# Substitutions in a minibinder against a rose ribonuclease H-like protein

The target was a putative ribonuclease H-like domain-containing protein from Rosa chinensis.

Target sequence: MLCLNVDGAYVPSLQQGGIGGVLHNEKGEFIVGFAYRVPNVSSAYHTELLDIKSGLEIIQALGITNVALMSDCLEAVKAVTADDQDFSPLGTIVEEIKGLLGELHSIGIHHAYRTANHVAHRLAGFGFDSNIHMEWFFQAPEYGLDALQYDLII

Starting binder sequence: RGEPYVMEFFLPSGPVVEFPLESRENARERIEEFLREVRETLSPEEAELVEKIIRAFEARLLQ

Structure prediction before any mutation:
């Protein structure tokens, strides 16, 4: 079972955010990471939905299966796992995510209370600050390694 | 939009291999140029791995 942790950072004054995610195996070994800025977001919930969608799109592109996606946004987790169609203002994004989940094999979405979200959080900050759309493969970048080691100690 | 796109591959053989894409305008040409350089500079095994990932992301890169 692979684990995909996502975390978004929302800046209300700018109506922008940063998203980040990290895919790792059960031993905590890094596989792929991403980070970038997202414009035109209305809330932390909106930002987290985009983060989830981006993570699933990477999973789909790489043909990866047996993934647990972990989000600390309970509202987003509830929305994308609900049976009924979402007619809220962001329902289009929610339904797109549900579509991706239907096409993917063995993908679950879960609420995470205290996970290795520090890496994903750090990457979200990097994505917002740098305004570079980054994807990393096989090993974490040096600035992500600090956060990963921190999570393992604490 | 206008933000740079960068993929970084941390391969066992040596330094980080980067694929920068500053504009989607000529993405196809940049992909093929990069893959030619990858085939010339990496072992066949690592070059194949990098190419497989680039091809998997091709649709996203060409948007």
């Amino acid at each position: 079972m692979l684990c995909l942790n996502v975390d978004g950072a929302y800046v209300p004054s700018l109506q922008q955010g940063g998203i980040g995610g990290v895919l790792h195996n059960e031993k905590g070994e890094f596989i792929v990471g991403f980070a970038y800025r997202v414009p035109n977001v209305s809330s932390a919930y909106h930002t987290e939905l985009l983060d989830i969608k981006s993570g699933l799109e990477i999973i789909q592109a790489l043909g990866i299966t047996n993934v647990a996606l972990m989000s600390d946004c309970l509202e987003a987790v509830k929305a994308v796992t609900a049976d009924d169609q979402d007619f809220s203002p962001l329902g289009t994004i929610v339904e797109e995510i549900k579509g991706l989940l239907g096409e993917l094999h063995s993908i679950g979405i879960h609420h995470a209370y205290r996970t290795a979200n520090h890496v994903a959080h750090r990457l979200a900050g990097f994505g917002f600050d740098s305004n570079i759309h980054m994807e990393w493969f096989f090993q974490a970048p040096e600035y992500g390694l600090d956060a990963l080691q921190y999570d393992l100690i604490i | 939009r206008g933000e740079p796109y960068v993929m970084e591959f941390f391969l066992p053989s040596g330094p980080v291999v980067e694929f920068p894409l500053e504009s989607r305008e000529n993405a196809r040409e940049r992909i093929e140029e990069f893959l030619r350089e990858v085939r010339e500079t990496l072992s066949p095994e690592e070059a194949e791995l990098v190419e497989k990932i680039i091809r998997a992301f091709e649709a996203r890169l060409l948007q």

All structures and changes in binding described here were computed predictions, unconfirmed by experiment.

## Variant 1: E22P

The binder's Glu22 sat in a loop and made no lasting contact with the target. Proline was predicted to be tolerated, ranking about level with the start, which remained the running best. Pro22 also stayed clear of the target. Elsewhere, binder Arg60 gained a salt bridge to target Glu57, without evident benefit.

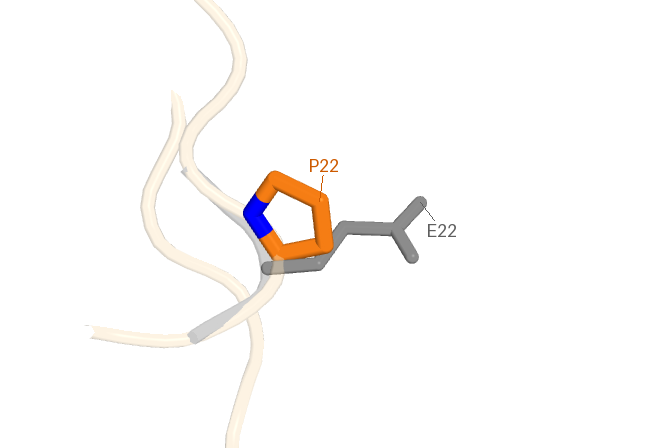
E22P is shown with no target residue near enough to draw; in close-ups the old side chain is gray, the new one orange and target residues blue. These views use one predicted model apiece and draw its polar contacts as dashes; the text follows the consensus of the predictions, so the two can differ.

## Variant 2: E8S/R60K

Glu8, in the binder's first strand, lay against target Met134 and Trp136, hydrogen-bonded to Trp136, and paired through its backbone with Glu135 and Phe137. Binder Arg60, in the second helix, formed a salt bridge with target Glu135.

The variant ranked lower and was dropped. Lys60 kept the salt bridge and Ser8 the backbone pairing, but the side-chain contacts at position 8 vanished. Serine was probably too short to reach Trp136, although this pair alone could not assign the blame.

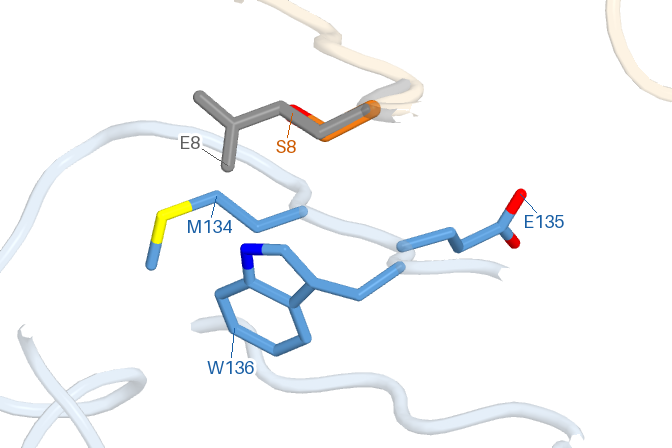
E8S is shown with target Met134, Glu135 and Trp136.

## Variant 3: E8Q/P20V

This time the binder's Glu8, resting against target Met134 and Trp136, became its uncharged amide. Pro20, in the binder's second strand, had no persistent target contact.

The pair was predicted to be advantageous and became the running best. Gln8 reproduced the glutamate's interactions and Val20 stayed off the interface, so contacts did not explain the gain. Valine may have suited the strand better, since proline lacks a backbone NH for sheet hydrogen bonding, but it was not tested alone.

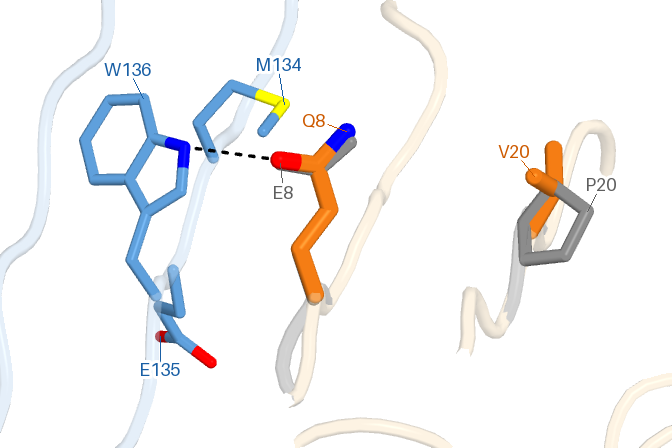
E8Q and P20V are shown with target Met134, Glu135 and Trp136.

## Variant 4: M7L/F9Y

Both positions lay in the binder's first strand, where Met7 touched target Phe137 and Phe9 touched Phe137 and Phe138.

This variant ranked far lower and was discarded. Leu7 now met target Glu135 as well as Phe137, while Tyr9 lost Phe138. Binder Tyr5 lost its hydrogen bond and packing with Glu135, and binder Phe57 left target Ile58. The branched leucine may have crowded Glu135, and the added hydroxyl may have been unwelcome among the phenylalanines.

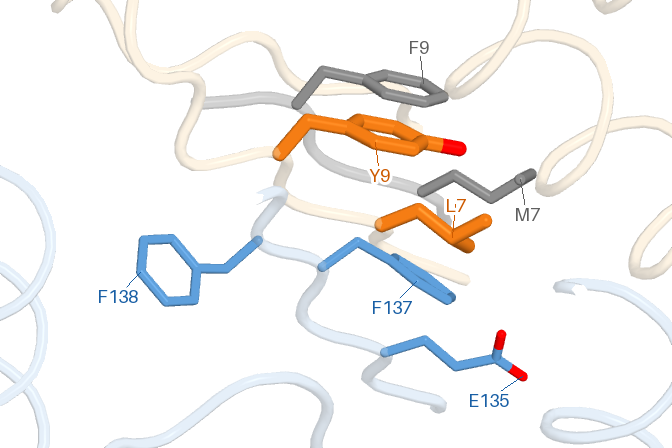
M7L and F9Y are shown with target Glu135, Phe137 and Phe138.

## Variant 5: E3N/F57M

Binder Glu3, in the N-terminal loop, rested against target Asn131. Binder Phe57, in the second helix, covered target Ile58, Ala61, Leu62, Glu135 and Phe137.

The ranking hardly moved, and the running best stood. Asn3 added a hydrogen bond to the Asn131 backbone, while Met57 retained only Ile58 and Leu62. Either a flexible hydrophobic side chain sufficed on this part of the target helix, or a gain and a loss cancelled.

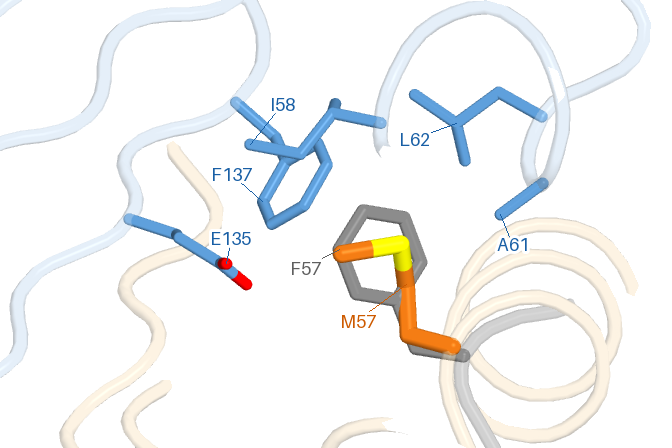
F57M is shown with target Ile58, Ala61, Leu62, Glu135 and Phe137.

## Variant 6: P4Q

Pro4, just ahead of the binder's first strand, made a backbone hydrogen bond with target His133. Glutamine was predicted to be damaging and was not kept.

The backbone bond survived, but the neighbours suffered: binder Glu3 left target Asn131, and binder Tyr5 lost its hold on Glu135. Proline's restricted backbone probably helped position the residues on either side.

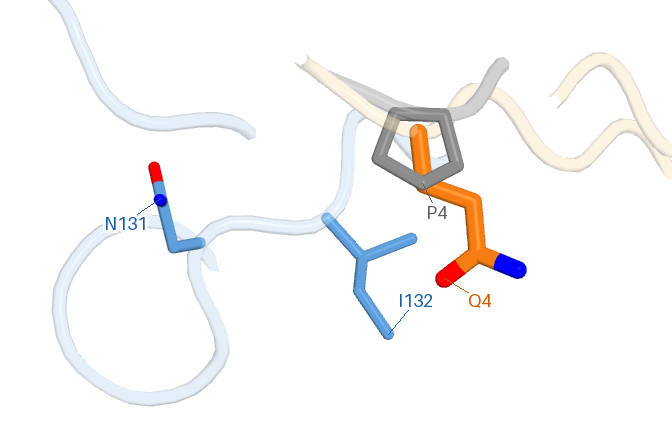
P4Q is shown with target Asn131 and Ile132.

## Variant 7: R60K

Binder Arg60, salt-bridged to target Glu135, was now replaced alone. Lysine was predicted to be tolerated, leaving the running best unchanged.

Lys60 made the same bridge, so either positive side chain seemed adequate here. That pointed to Ser8 as the likelier liability in variant 2.

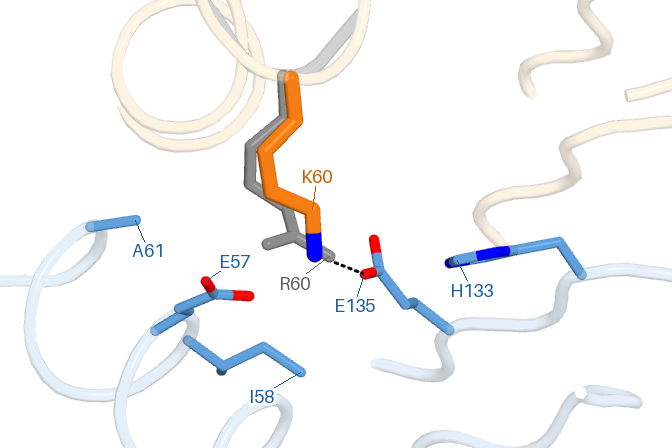
R60K is shown with target Glu57, Ile58, Ala61, His133 and Glu135.

## Variant 8: E22P

The binder's loop residue Glu22, still without a stable target contact, was again changed to proline, now alongside Gln8 and Val20. The variant ranked higher and became the running best.

Pro22 formed no lasting contact, and binder Phe9 actually lost target Phe138, so the interface offered no explanation. Proline may have stiffened the loop usefully once Pro20 was gone. Given the neutral result in variant 1, any benefit appeared to depend on the surrounding sequence.

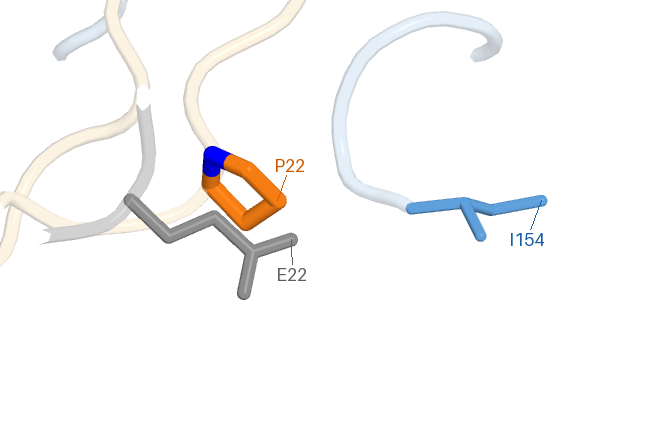
E22P is shown with target Ile154.

## Variant 9: Q8E/I53V

Binder Gln8 lay against target Met134 and Trp136 and hydrogen-bonded to the latter. Ile53, in the binder's second helix, nestled among target Leu62, Phe137 and Phe138.

Together the substitutions were predicted to be damaging, and neither was kept. Glu8 preserved the glutamine's contacts, whereas Val53 reached only Phe137. Removing a carbon from this hydrophobic cluster probably left it underfilled, even though binder Phe9 regained Phe138.

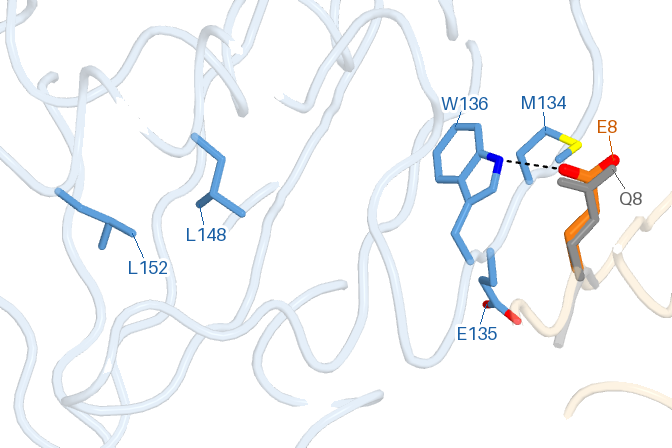
Q8E is shown with target Met134, Glu135, Trp136, Leu148 and Leu152.

## Variant 10: Y5F/R60K

Tyr5, in the binder's first strand, lay against target His133 and Glu135 and hydrogen-bonded to Glu135. In the running best, binder Arg60 bridged both Glu57 and Glu135 of the target.

The variant ranked far lower and was set aside. Phe5 kept the ring contacts but could not make the hydrogen bond, and Lys60 bridged only Glu57. Glu135 thus lost both polar side-chain partners. Since lysine had been tolerated earlier, the missing hydroxyl was the stronger suspect.

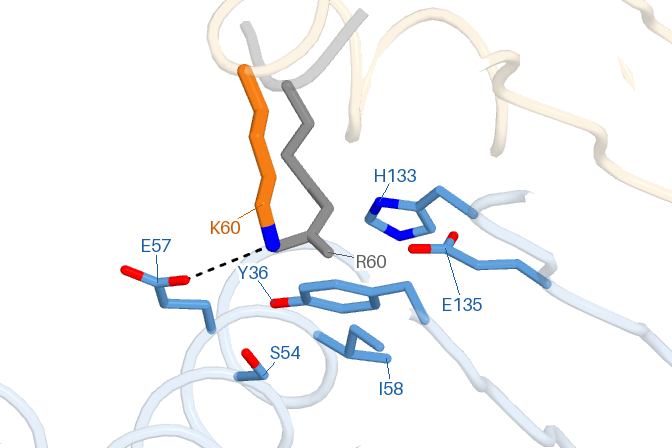
R60K is shown with target Tyr36, Ser54, Glu57, Ile58, His133 and Glu135.

## Variant 11: Y5F/L49A

Binder Tyr5, the hydrogen-bond partner of target Glu135, was now changed together with Leu49, which touched target Phe138 from the binder's second helix.

The pair was predicted to be severely damaging, and the running best held. Ala49 still touched Phe138, while Phe5 again lacked the hydrogen bond and binder Arg60 lost target Glu57. The large drop in both Y5F variants suggested that the hydroxyl mattered, although the smaller alanine may have contributed.

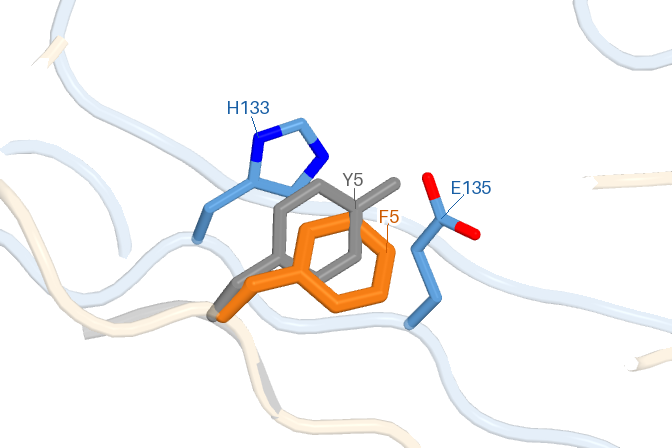
Y5F is shown with target His133 and Glu135.

## Variant 12: Q8E

Binder Gln8, lying across target Met134 and Trp136, was returned to glutamate with no other change. The variant ranked about the same, and Gln8 stayed.

Glu8 made the same contacts, including the hydrogen bond to Trp136, so reach seemed to matter more than charge. This implicated Val53 in variant 9 and hinted that Val20 had supplied the gain in variant 3.

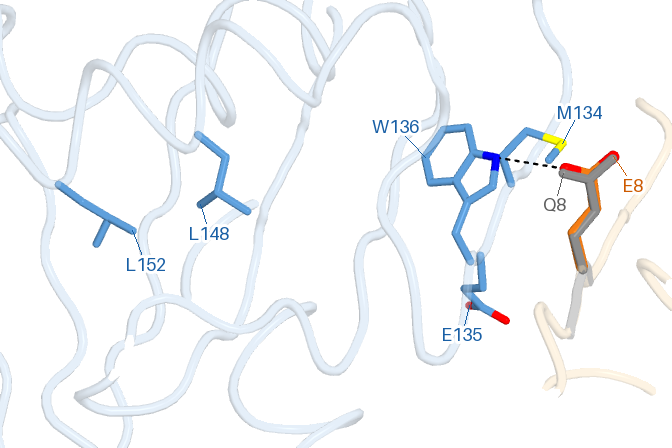
Q8E is shown with target Met134, Glu135, Trp136, Leu148 and Leu152.

## Variant 13: P4A/I53V

Binder Pro4 was backbone-bonded to target His133, and binder Ile53 contacted target Leu62, Phe137 and Phe138. Replacing both gave a variant that ranked far lower and was discarded.

Val53 again reached only Phe137. Like glutamine, Ala4 kept the backbone bond while binder Glu3 and Tyr5 lost target Asn131 and Glu135, respectively. The same disruption from such different side chains suggested that proline's rigidity was what counted, with the thinner hydrophobic cluster probably adding to the cost.

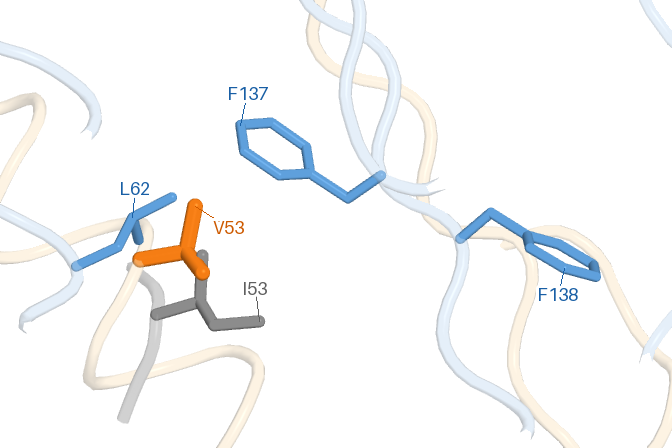
I53V is shown with target Leu62, Phe137 and Phe138.

## Variant 14: A56L/F57Y

In the binder's second helix, Ala56 only grazed target Ala61, while Phe57 contacted target Ile58, Leu62, Glu135 and Phe137.

The variant ranked lower and was not carried forward. Leu56 reached Leu62, and Tyr57 hydrogen-bonded to Glu135 but exchanged Ile58 for Ala61. Binder Arg60 also lost target Glu57. The added bulk may have shifted the helices against each other, outweighing the new hydrogen bond, though neither substitution was isolated.

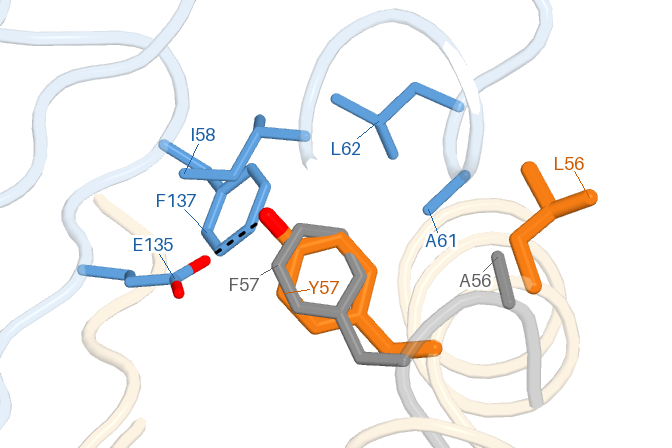
F57Y and A56L are shown with target Ile58, Ala61, Leu62, Glu135 and Phe137.

## Variant 15: E3L/M7L

Binder Glu3 touched target Asn131, and binder Met7 touched target Phe137. Leucine at both positions was predicted to be damaging, so the running best stood.

Leu3 kept the Asn131 contact. As in variant 4, Leu7 pressed against target Glu135, while binder Tyr5 lost Glu135 and binder Phe57 lost target Ile58. The repeated pattern suggested that unbranched methionine fitted this space better.

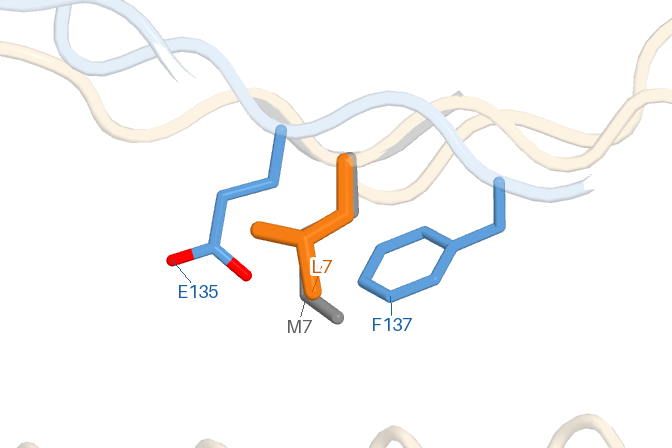
M7L is shown with target Glu135 and Phe137.

## Variant 16: Q8N/F10I

Binder Gln8 contacted target Met134 and Trp136. Further along the strand, Phe10 lay against target Trp136 and Gln139 and paired through its backbone with Phe137.

The substitutions were predicted to be tolerated but did not displace the running best. Asn8 still touched Trp136, though it lost that hydrogen bond and the Met134 contact. Ile10 kept Gln139 but left Trp136. Backbone pairing held, and a new hydrogen bond from the backbone of binder Leu11 to Gln139 may have offset the losses.

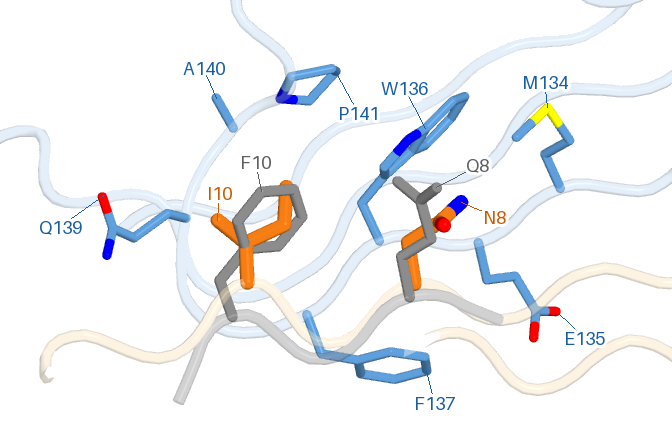
Q8N and F10I are shown with target Met134, Glu135, Trp136, Phe137, Gln139, Ala140 and Pro141.

## The resulting design

The best design overall was variant 8, carrying E8Q/P20V/E22P. It ranked far higher than the start and had a confidently predicted interface, although the substitutions added no lasting target contacts of their own.

Final binder sequence: RGEPYVMQFFLPSGPVVEFVLPSRENARERIEEFLREVRETLSPEEAELVEKIIRAFEARLLQ

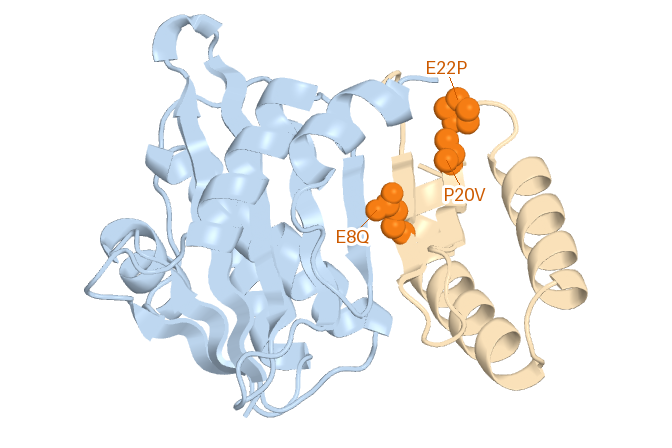
The final complex is shown with the target pale blue, the binder pale orange and the side chains that differ from the start as orange spheres.

## What the predictions favored

The predictions favored a binder strand paired by its backbone with target His133, Glu135 and Phe137. Binder Tyr5 appeared central, since every variant that lost its hydrogen bond to Glu135 ranked lower. Rigid Pro4 and unbranched Met7 seemed to protect that bond. Position 8 suited a side chain able to reach target Trp136, with glutamine and glutamate about equal and asparagine tolerated alongside Ile10.

On the binder helix, the predictions favored Ile53 filling the space among target Leu62, Phe137 and Phe138, a nonpolar phenylalanine or methionine at 57 against Ile58 and Leu62, and a positive charge at 60 near target Glu135 and Glu57. Away from the interface, Val20 with Pro22 was the preferred combination.

Replacing Pro4 was disfavored. So were Phe5, Leu7, Ser8 and Val53, along with the added bulk of Leu56 with Tyr57, although these were judged only in pairs. Tyr9, Ala49 and Leu3 appeared only beside likelier culprits, so their own effects remained uncertain.